# Side-chain replacements in a minibinder against a DUF4844 domain-containing protein

Target, a DUF4844 domain-containing protein from Bacteroidota: MTKTIITILTIFTLAACEPKKIETQKNAMNKFEQFKAKEKFVIDTTTLYPGIGNPKLKPILTEKINNVADSFQTISKTQNPTDEDYQKEIEKGLASFDDIYNDLDTEDRERVCFYFEEIMDIVGLKSSEGKLNDFMY

Starting binder: MYLYDALPESDRRFIREQLYVFAEDYERALREQNASTPEEKQALFNAFVNRLNRSLRFGYPGATREDALYIIEVVLGL

In silico complex, binder last:
């Protein structure tokens, strides 16, 4: 009993006490610039995305997406970027869509999530911890 | 066991709603691209499957391409 309790506590405290460090990829800065420069919310036959539902939203959506990329880029330049640093920016970035969320159709909500995943891929973040799924629903 | 069968009905319903939207886009792509050869049709179907799998992974990181294929078959008969 005592050995099992000590072992569980030791494992738990190590896992809980230190945020996971994420090593910045060699090409990350170039990938951020390419991502921010590309036109967004256009027809994409490789993913069957039909283009933006409401063209008036395209500038606003593009700005919100590129702000997330800027925030990820800033974090990636810090001395010790962590998974938790990026997760906080995912949460903040998704919340920035709240004012126009009800104007987005299913395909555009999915496309926002697609762009977040591209940004996550630049830094090697593997999971949004369910935040992208929550945005889709 | 496939992911879809392991999920609560509320999750399955949401997945079907997304699937119907994605299926409409797939059917539109077939028409608008004039997909006539088996290769062209297969490429669009693969894009459809991959799109569904990507969407599943937003909530279920372990979802596989086979999970997406299963859902398409049992819900749409494709």
């Amino acid at each position: 009993m005592t050995k099992t309790i000590i072992t569980i506590l030791t494992i738990f405290t190590l896992a809980a006490c230190e945020p996971k460090k994420i090593e910045t990829q060699k090409n990350a800065m170039n990938k951020f610039e390419q991502f921010k420069a590309k036109e967004k919310f256009v027809i994409d036959t490789t993913t069957l995305y039909p283009g933006i539902g409401n063209p008036k939203l395209k500038p606003i959506l593009t700005e919100k997406i590129n702000n997330v990329a800027d925030s990820f880029q800033t974090i990636s330049k810090t001395q010790n970027p962590t998974d938790e640093d990026y997760q906080k920016e995912i949460e903040k970035g998704l919340a920035s869509f709240d004012d126009i969320y009800n104007d987005l159709d299913t395909e555009d909500r999915e496309r926002v999530c697609f762009y977040f995943e591209e940004i996550m891929d630049i830094v090697g973040l593997k999971s949004s911890e369910g935040k992208l799924n929550d945005f889709m629903y | 066991m496939y992911l879809y069968d392991a999920l609560p009905e509320s999750d399955r319903r949401f997945i079907r709603e997304q699937l119907y939207v994605f299926a409409e886009d797939y059917e539109r792509a077939l028409r608008e691209q004039n997909a006539s050869t088996p290769e062209e049709k297969q490429a669009l179907f693969n894009a459809f499957v991959n799109r569904l799998n990507r969407s599943l992974r937003f909530g279920y990181p372990g979802a596989t391409r086979e999970d997406a294929l299963y859902i398409i078959e049992v819900v749409l008969g494709l």

All structures and outcomes below came from computational predictions evaluated at the interface, and none was measured.

## Binder helices 1 and 2 against the target's loops

With D25P in place, the template (the best design so far, here the starting one) was predicted to be the better binder by far. Binder D25, in helix 1, had rested against target P50 and E107, whereas the mutant could not be placed reliably on the target. Proline lacks a backbone NH and tends to kink helices, so it may have distorted this part of the binding face.

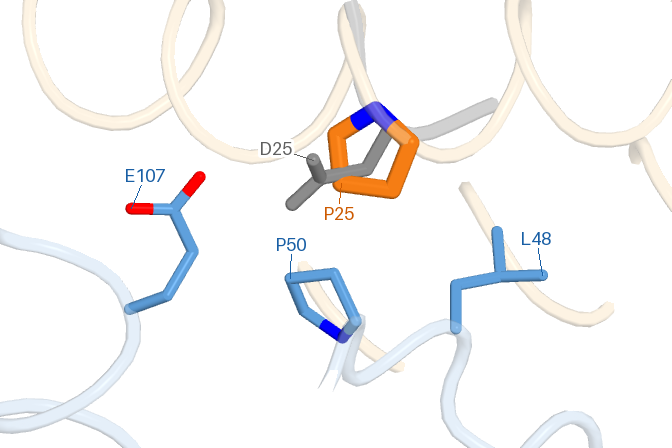
D25P overlaid on the template's pose, with the old side chain in gray, the new one in orange, and target L48, P50 and E107 in blue. Only one of the repeated predictions is pictured each time, with dashes for its possible hydrogen bonds; a bond that most other predictions lack is treated as absent in the text.

The A47I mutant lost a great deal of predicted affinity. In the template, the methyl group of A47 in helix 2 sat against target L48; with isoleucine, no dependable binding mode emerged. A larger, branched side chain probably did not fit so close to the target's loop.

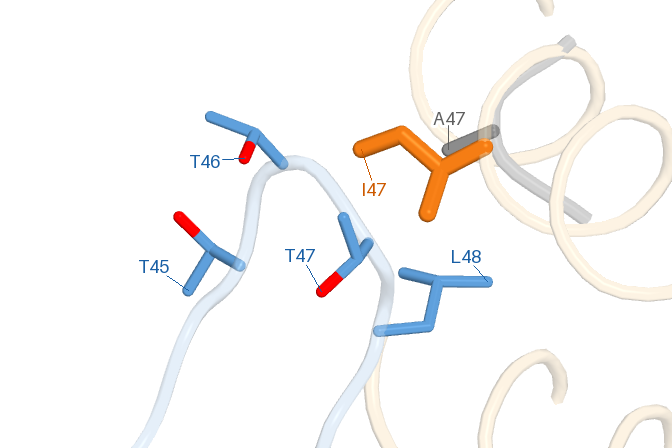
A47I overlaid on the template's pose, beside target T45, T46, T47 and L48.

The model suggested that F14M left affinity lower than before. The ring of F14, in binder helix 1, had lain against target M136 and Y137. Methionine kept only the Y137 contact, and a new hydrogen bond from binder Q18 to that tyrosine was evidently not enough to compensate.

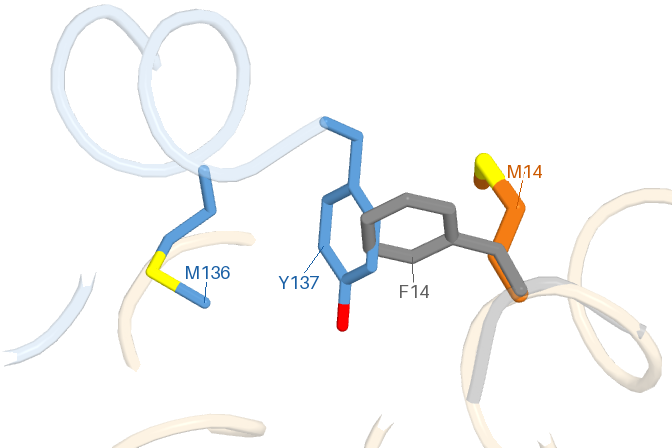
F14M beside target M136 and Y137.

The F14G mutant was expected to bind about as well as the template, and was not adopted. Glycine gave up the packing against target M136 and only grazed Y137. Since removing the whole side chain was tolerated, lost packing alone could not explain the methionine result, and the contacts left the difference unresolved.

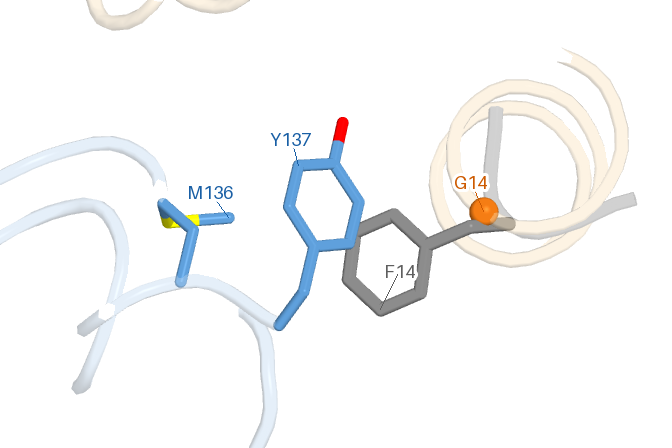
F14G beside target M136 and Y137.

## The face of helix 2 and its neighbours on helix 1

Computed affinity following F48Y fell sharply relative to the template. Binder F48, in helix 2, had made only glancing contact with target L48, yet the tyrosine mutant had no trustworthy docked position. So slight a contact did not account for the loss, though the added hydroxyl may have disturbed the binder's own packing.

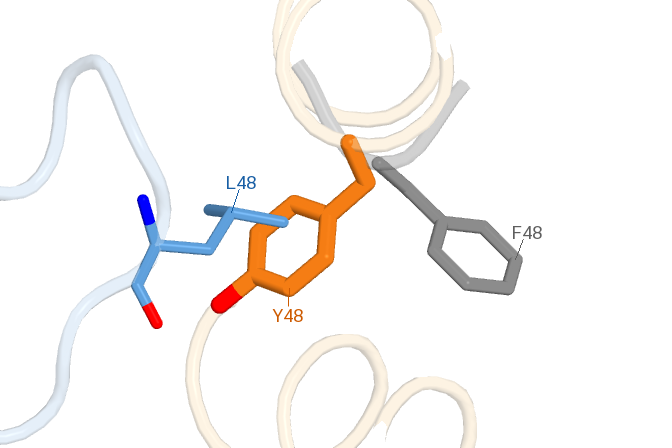
Binder F48Y superimposed on the template's pose, near target L48.

Against the template, the F58Y mutant lost heavily on predicted affinity. F58, in binder helix 2, had nestled among target C113, E117, L132, N133 and M136, and the mutant's placement was uncertain. This snug site probably offered either no room for a hydroxyl or no hydrogen-bond partner to repay its burial.

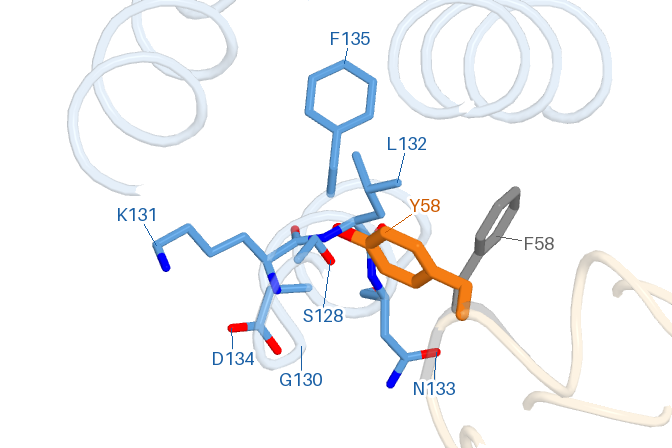
F58Y superimposed on the template's pose, with target S128 and G130 through F135.

When A47G was introduced, the template remained much the better binder in the prediction. Glycine removed the methyl group that had met target L48, and no convincing complex formed in the model; it may also have loosened helix 2. Together with A47I, this suggested a position closely matched to alanine's size.

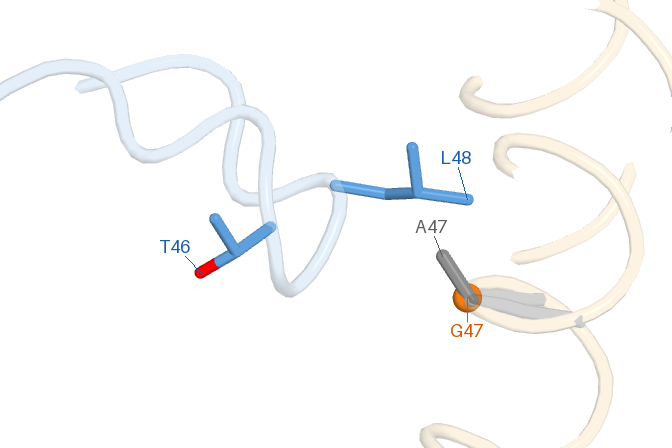
A47G overlaid on the template's pose, near target T46 and L48.

The D25N mutant gave up much of its modelled affinity. Binder D25 had touched target P50 and sat close to the like-charged E107, so a neutral amide of similar shape might have eased repulsion. Instead, the binder's position became unreliable, a result the template's contacts did not explain.

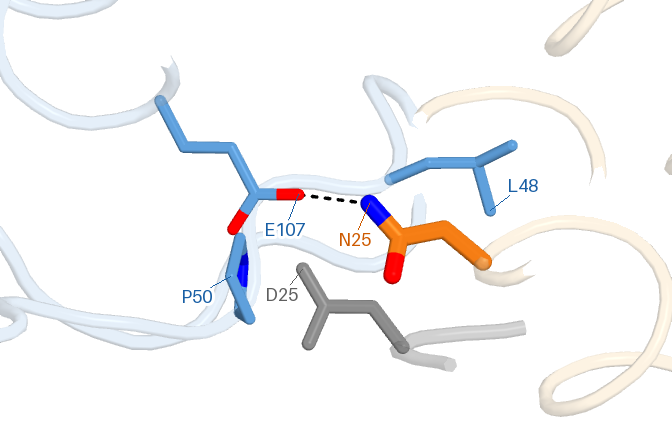
D25N with target L48, P50 and E107.

According to the model, R51H left affinity far below its previous level. R51, in binder helix 2, had packed against target L48 and E110, donated a hydrogen bond to the L48 backbone and formed a salt bridge with E110. The mutant could not be docked with any certainty. Histidine, shorter and mostly neutral, was probably unable to link the loop backbone to the acidic side chain.

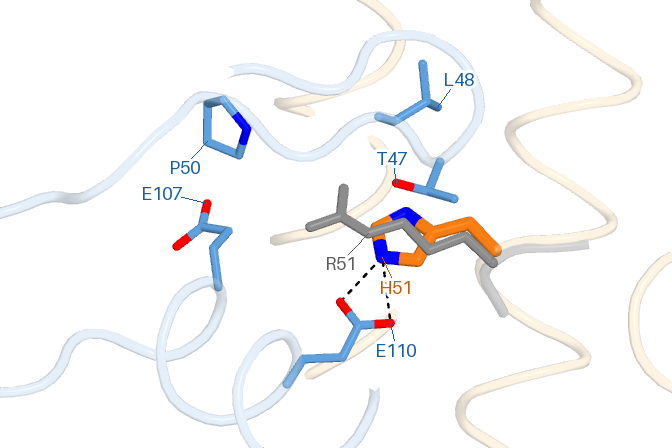
R51H with target T47, L48, P50, E107 and E110.

The V21A mutant was expected to bind far less avidly than the template. V21, in binder helix 1, had leaned on target T106 and E107, and trimming it left the binding mode undefined. Even polar residues offer carbon surfaces for packing, and alanine was presumably too short to reach these.

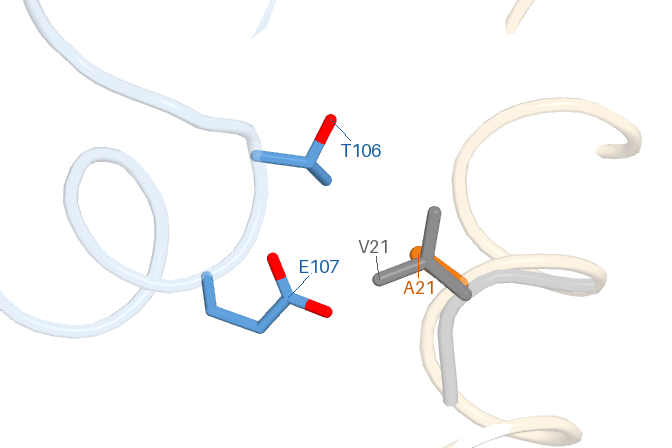
V21A facing target T106 and E107.

With the template as reference, predicted affinity after R51M decreased steeply. No reliable arrangement replaced the one in which binder R51 had held target L48 and E110. Methionine is long and flexible but can neither form the salt bridge nor donate the hydrogen bond, which pointed to arginine's charged tip as the important part.

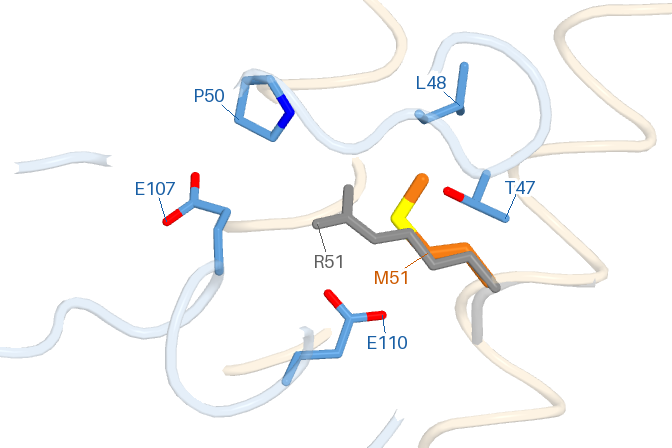
R51M superimposed on the template's pose, near target L48, E107 and E110.

Set against the template, the R51P mutant lost by a wide margin on computed affinity. Proline had no means of reproducing arginine's polar bonds to target L48 and E110, and the model found no credible complex. Strain in helix 2 was possible, although the histidine and methionine results suggested that losing arginine was damaging enough.

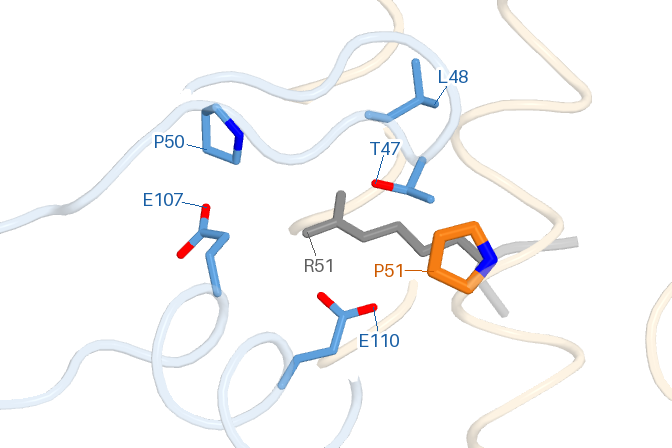
R51P superimposed on the template's pose, near target L48, E107 and E110.

## Around target M136, Y137 and E110

Once Q18I was made, the template was far outperformed as a predicted binder. Q18, in binder helix 1, had packed against target M136; isoleucine kept that contact and also reached Y137, while binder F14 lost its contact with M136. A nonpolar side chain plausibly suited the methionine and aromatic ring better than an amide, which is costly to remove from water. The Q18I mutant became the template.

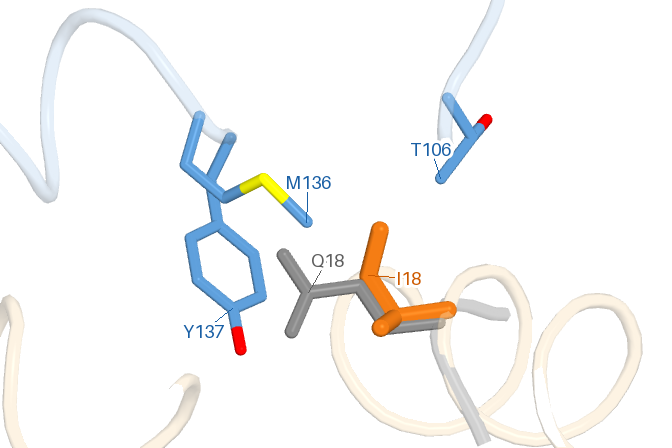
Q18I with target T106, M136 and Y137.

The F22K mutant of this new template suffered a large loss of predicted affinity. F22, in binder helix 1, had lain against target E110, and although lysine offered a complementary charge, the mutant had no well-defined place on the target. The broad ring probably provided packing that a flexible, charged chain could not, and E110 already had a partner in binder R51.

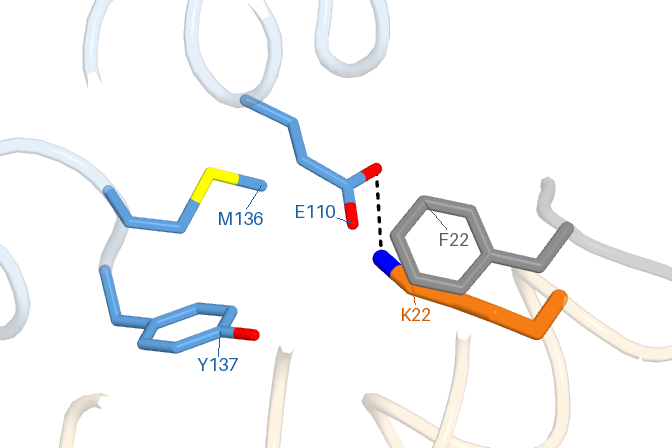
F22K with target E110, M136 and Y137.

The model indicated that S55M left affinity higher than before. S55, in binder helix 2, had only brushed target M136 and Y137, and methionine made just a light contact with M136, so the contacts offered no clear explanation. Methionine's greater preference for helices, or a less polar surface beside this hydrophobic patch, may have helped. The replacement was kept, making Q18I+S55M the template.

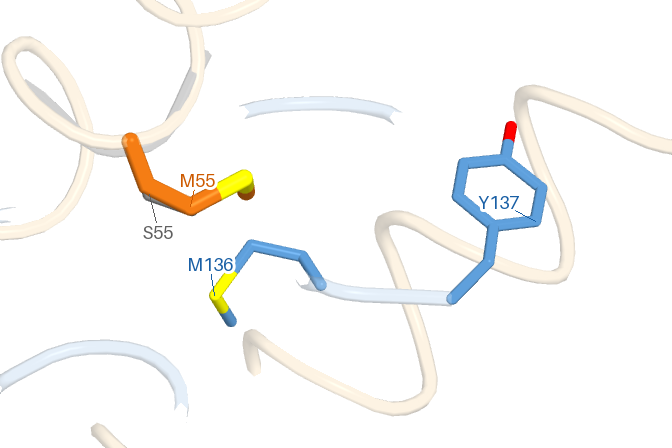
S55M beside target M136 and Y137.

## Target F114 and the loop around L48

The R54L mutant was predicted to bind much less avidly than the template. Leucine, in binder helix 2, still packed against target F114 as arginine had, but contacts shifted elsewhere. Binder A47 met target T46, binder N50 hydrogen-bonded to the T46 backbone, and binder M55 settled against target Y137. Meanwhile, binder V21 came away from target T106 and E107, and binder D25 from target P50. The gains along helix 2 apparently did not repay the losses along helix 1.

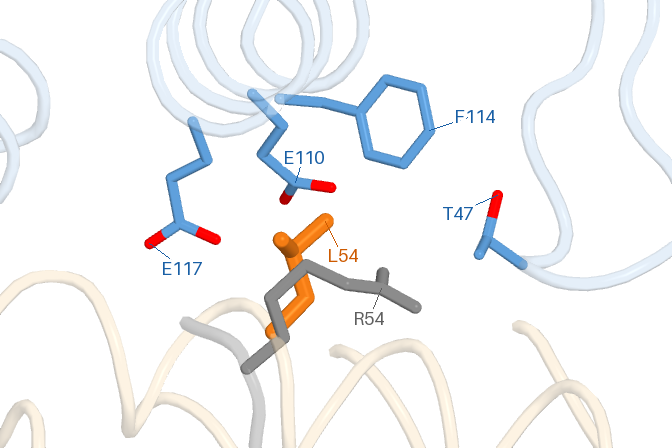
R54L with target T47, E110, F114 and E117.

Modelled affinity following D25W dropped far below that of the template. Binder D25 had fitted against target P50 and E107, whereas the tryptophan mutant yielded no dependable complex. The bulky indole may have crowded the site, but the similar results with proline and asparagine suggested a more specific need for aspartate.

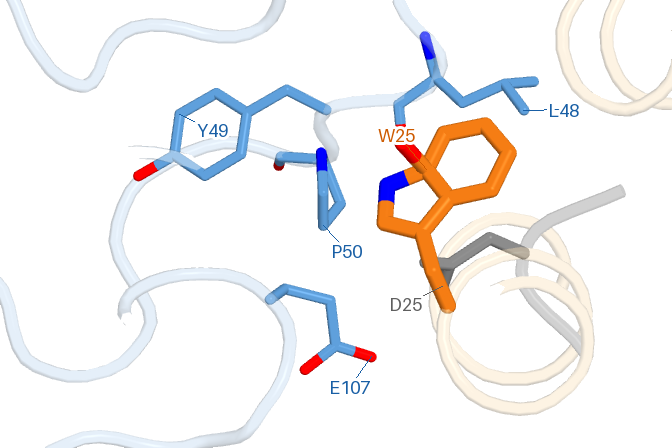
D25W with target L48, Y49, P50 and E107.

Against the template, the Y26E mutant lost badly on predicted affinity. Y26, in binder helix 1, had covered part of target L48, and with glutamate the binder's position was left in doubt. A carboxylate was probably a poor substitute for an aromatic ring beside this hydrophobic side chain.

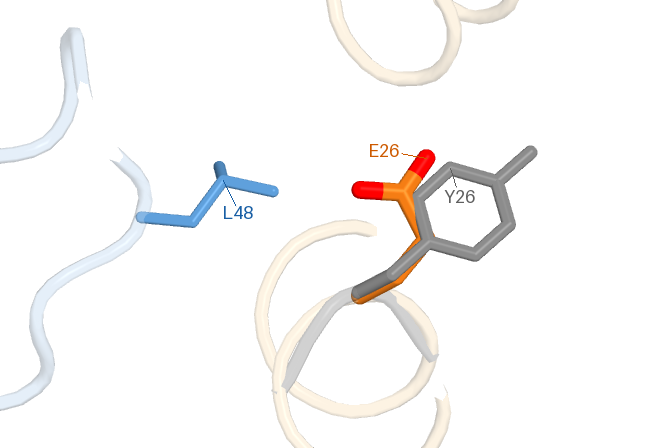
Y26E overlaid on the template's pose, beside target L48.

## The whole interface

The best design overall was Q18I+S55M, which gave a confidently modelled interface and was predicted to bind far better than the starting binder.

Final binder: MYLYDALPESDRRFIREILYVFAEDYERALREQNASTPEEKQALFNAFVNRLNRMLRFGYPGATREDALYIIEVVLGL

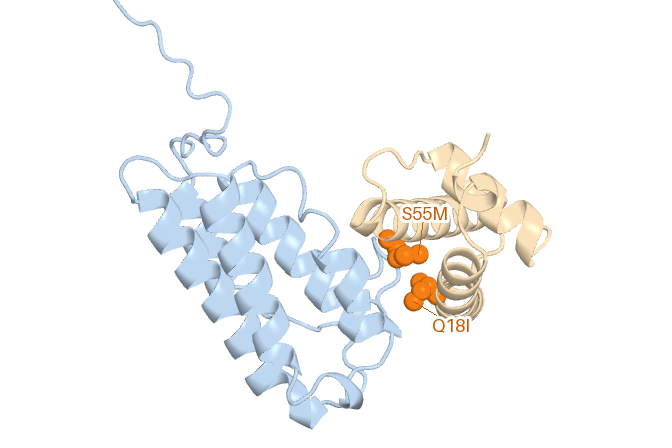
The final complex, with the target in pale blue, the binder in pale orange, and the side chains introduced by Q18I+S55M as orange spheres.

In the final model, binder I18 lay against target T106 and M136, binder F14 again touched both M136 and Y137, and binder D11 hydrogen-bonded to Y137. Around this patch, the predictions favored nonpolar side chains in place of polar ones, with a large gain from isoleucine at binder position 18 and a smaller one from methionine at 55. Position 14 was harder to read, since it tolerated glycine but did worse with methionine.

On binder helix 2, the predictions favored arginine at 51 to link the target's L48 backbone with E110, phenylalanine at 58 for the site around target C113 and L132, and alanine at 47 beside target L48. Phenylalanine was preferred to tyrosine at binder position 48. Arginine was preferred to leucine at 54, against target F114, even though its initial salt bridge with target E117 was absent from the final design.

On binder helix 1, they favored valine at 21 against target T106 and E107, aromatic rings at 22 and 26 against target E110 and L48 respectively, and aspartate at 25 despite the nearby negative charge. Across the binder, the predictions argued against prolines within the contact helices, hydroxyls on F48 or F58, charges in place of the rings at 22 and 26, shortening V21, resizing A47 or giving up R51.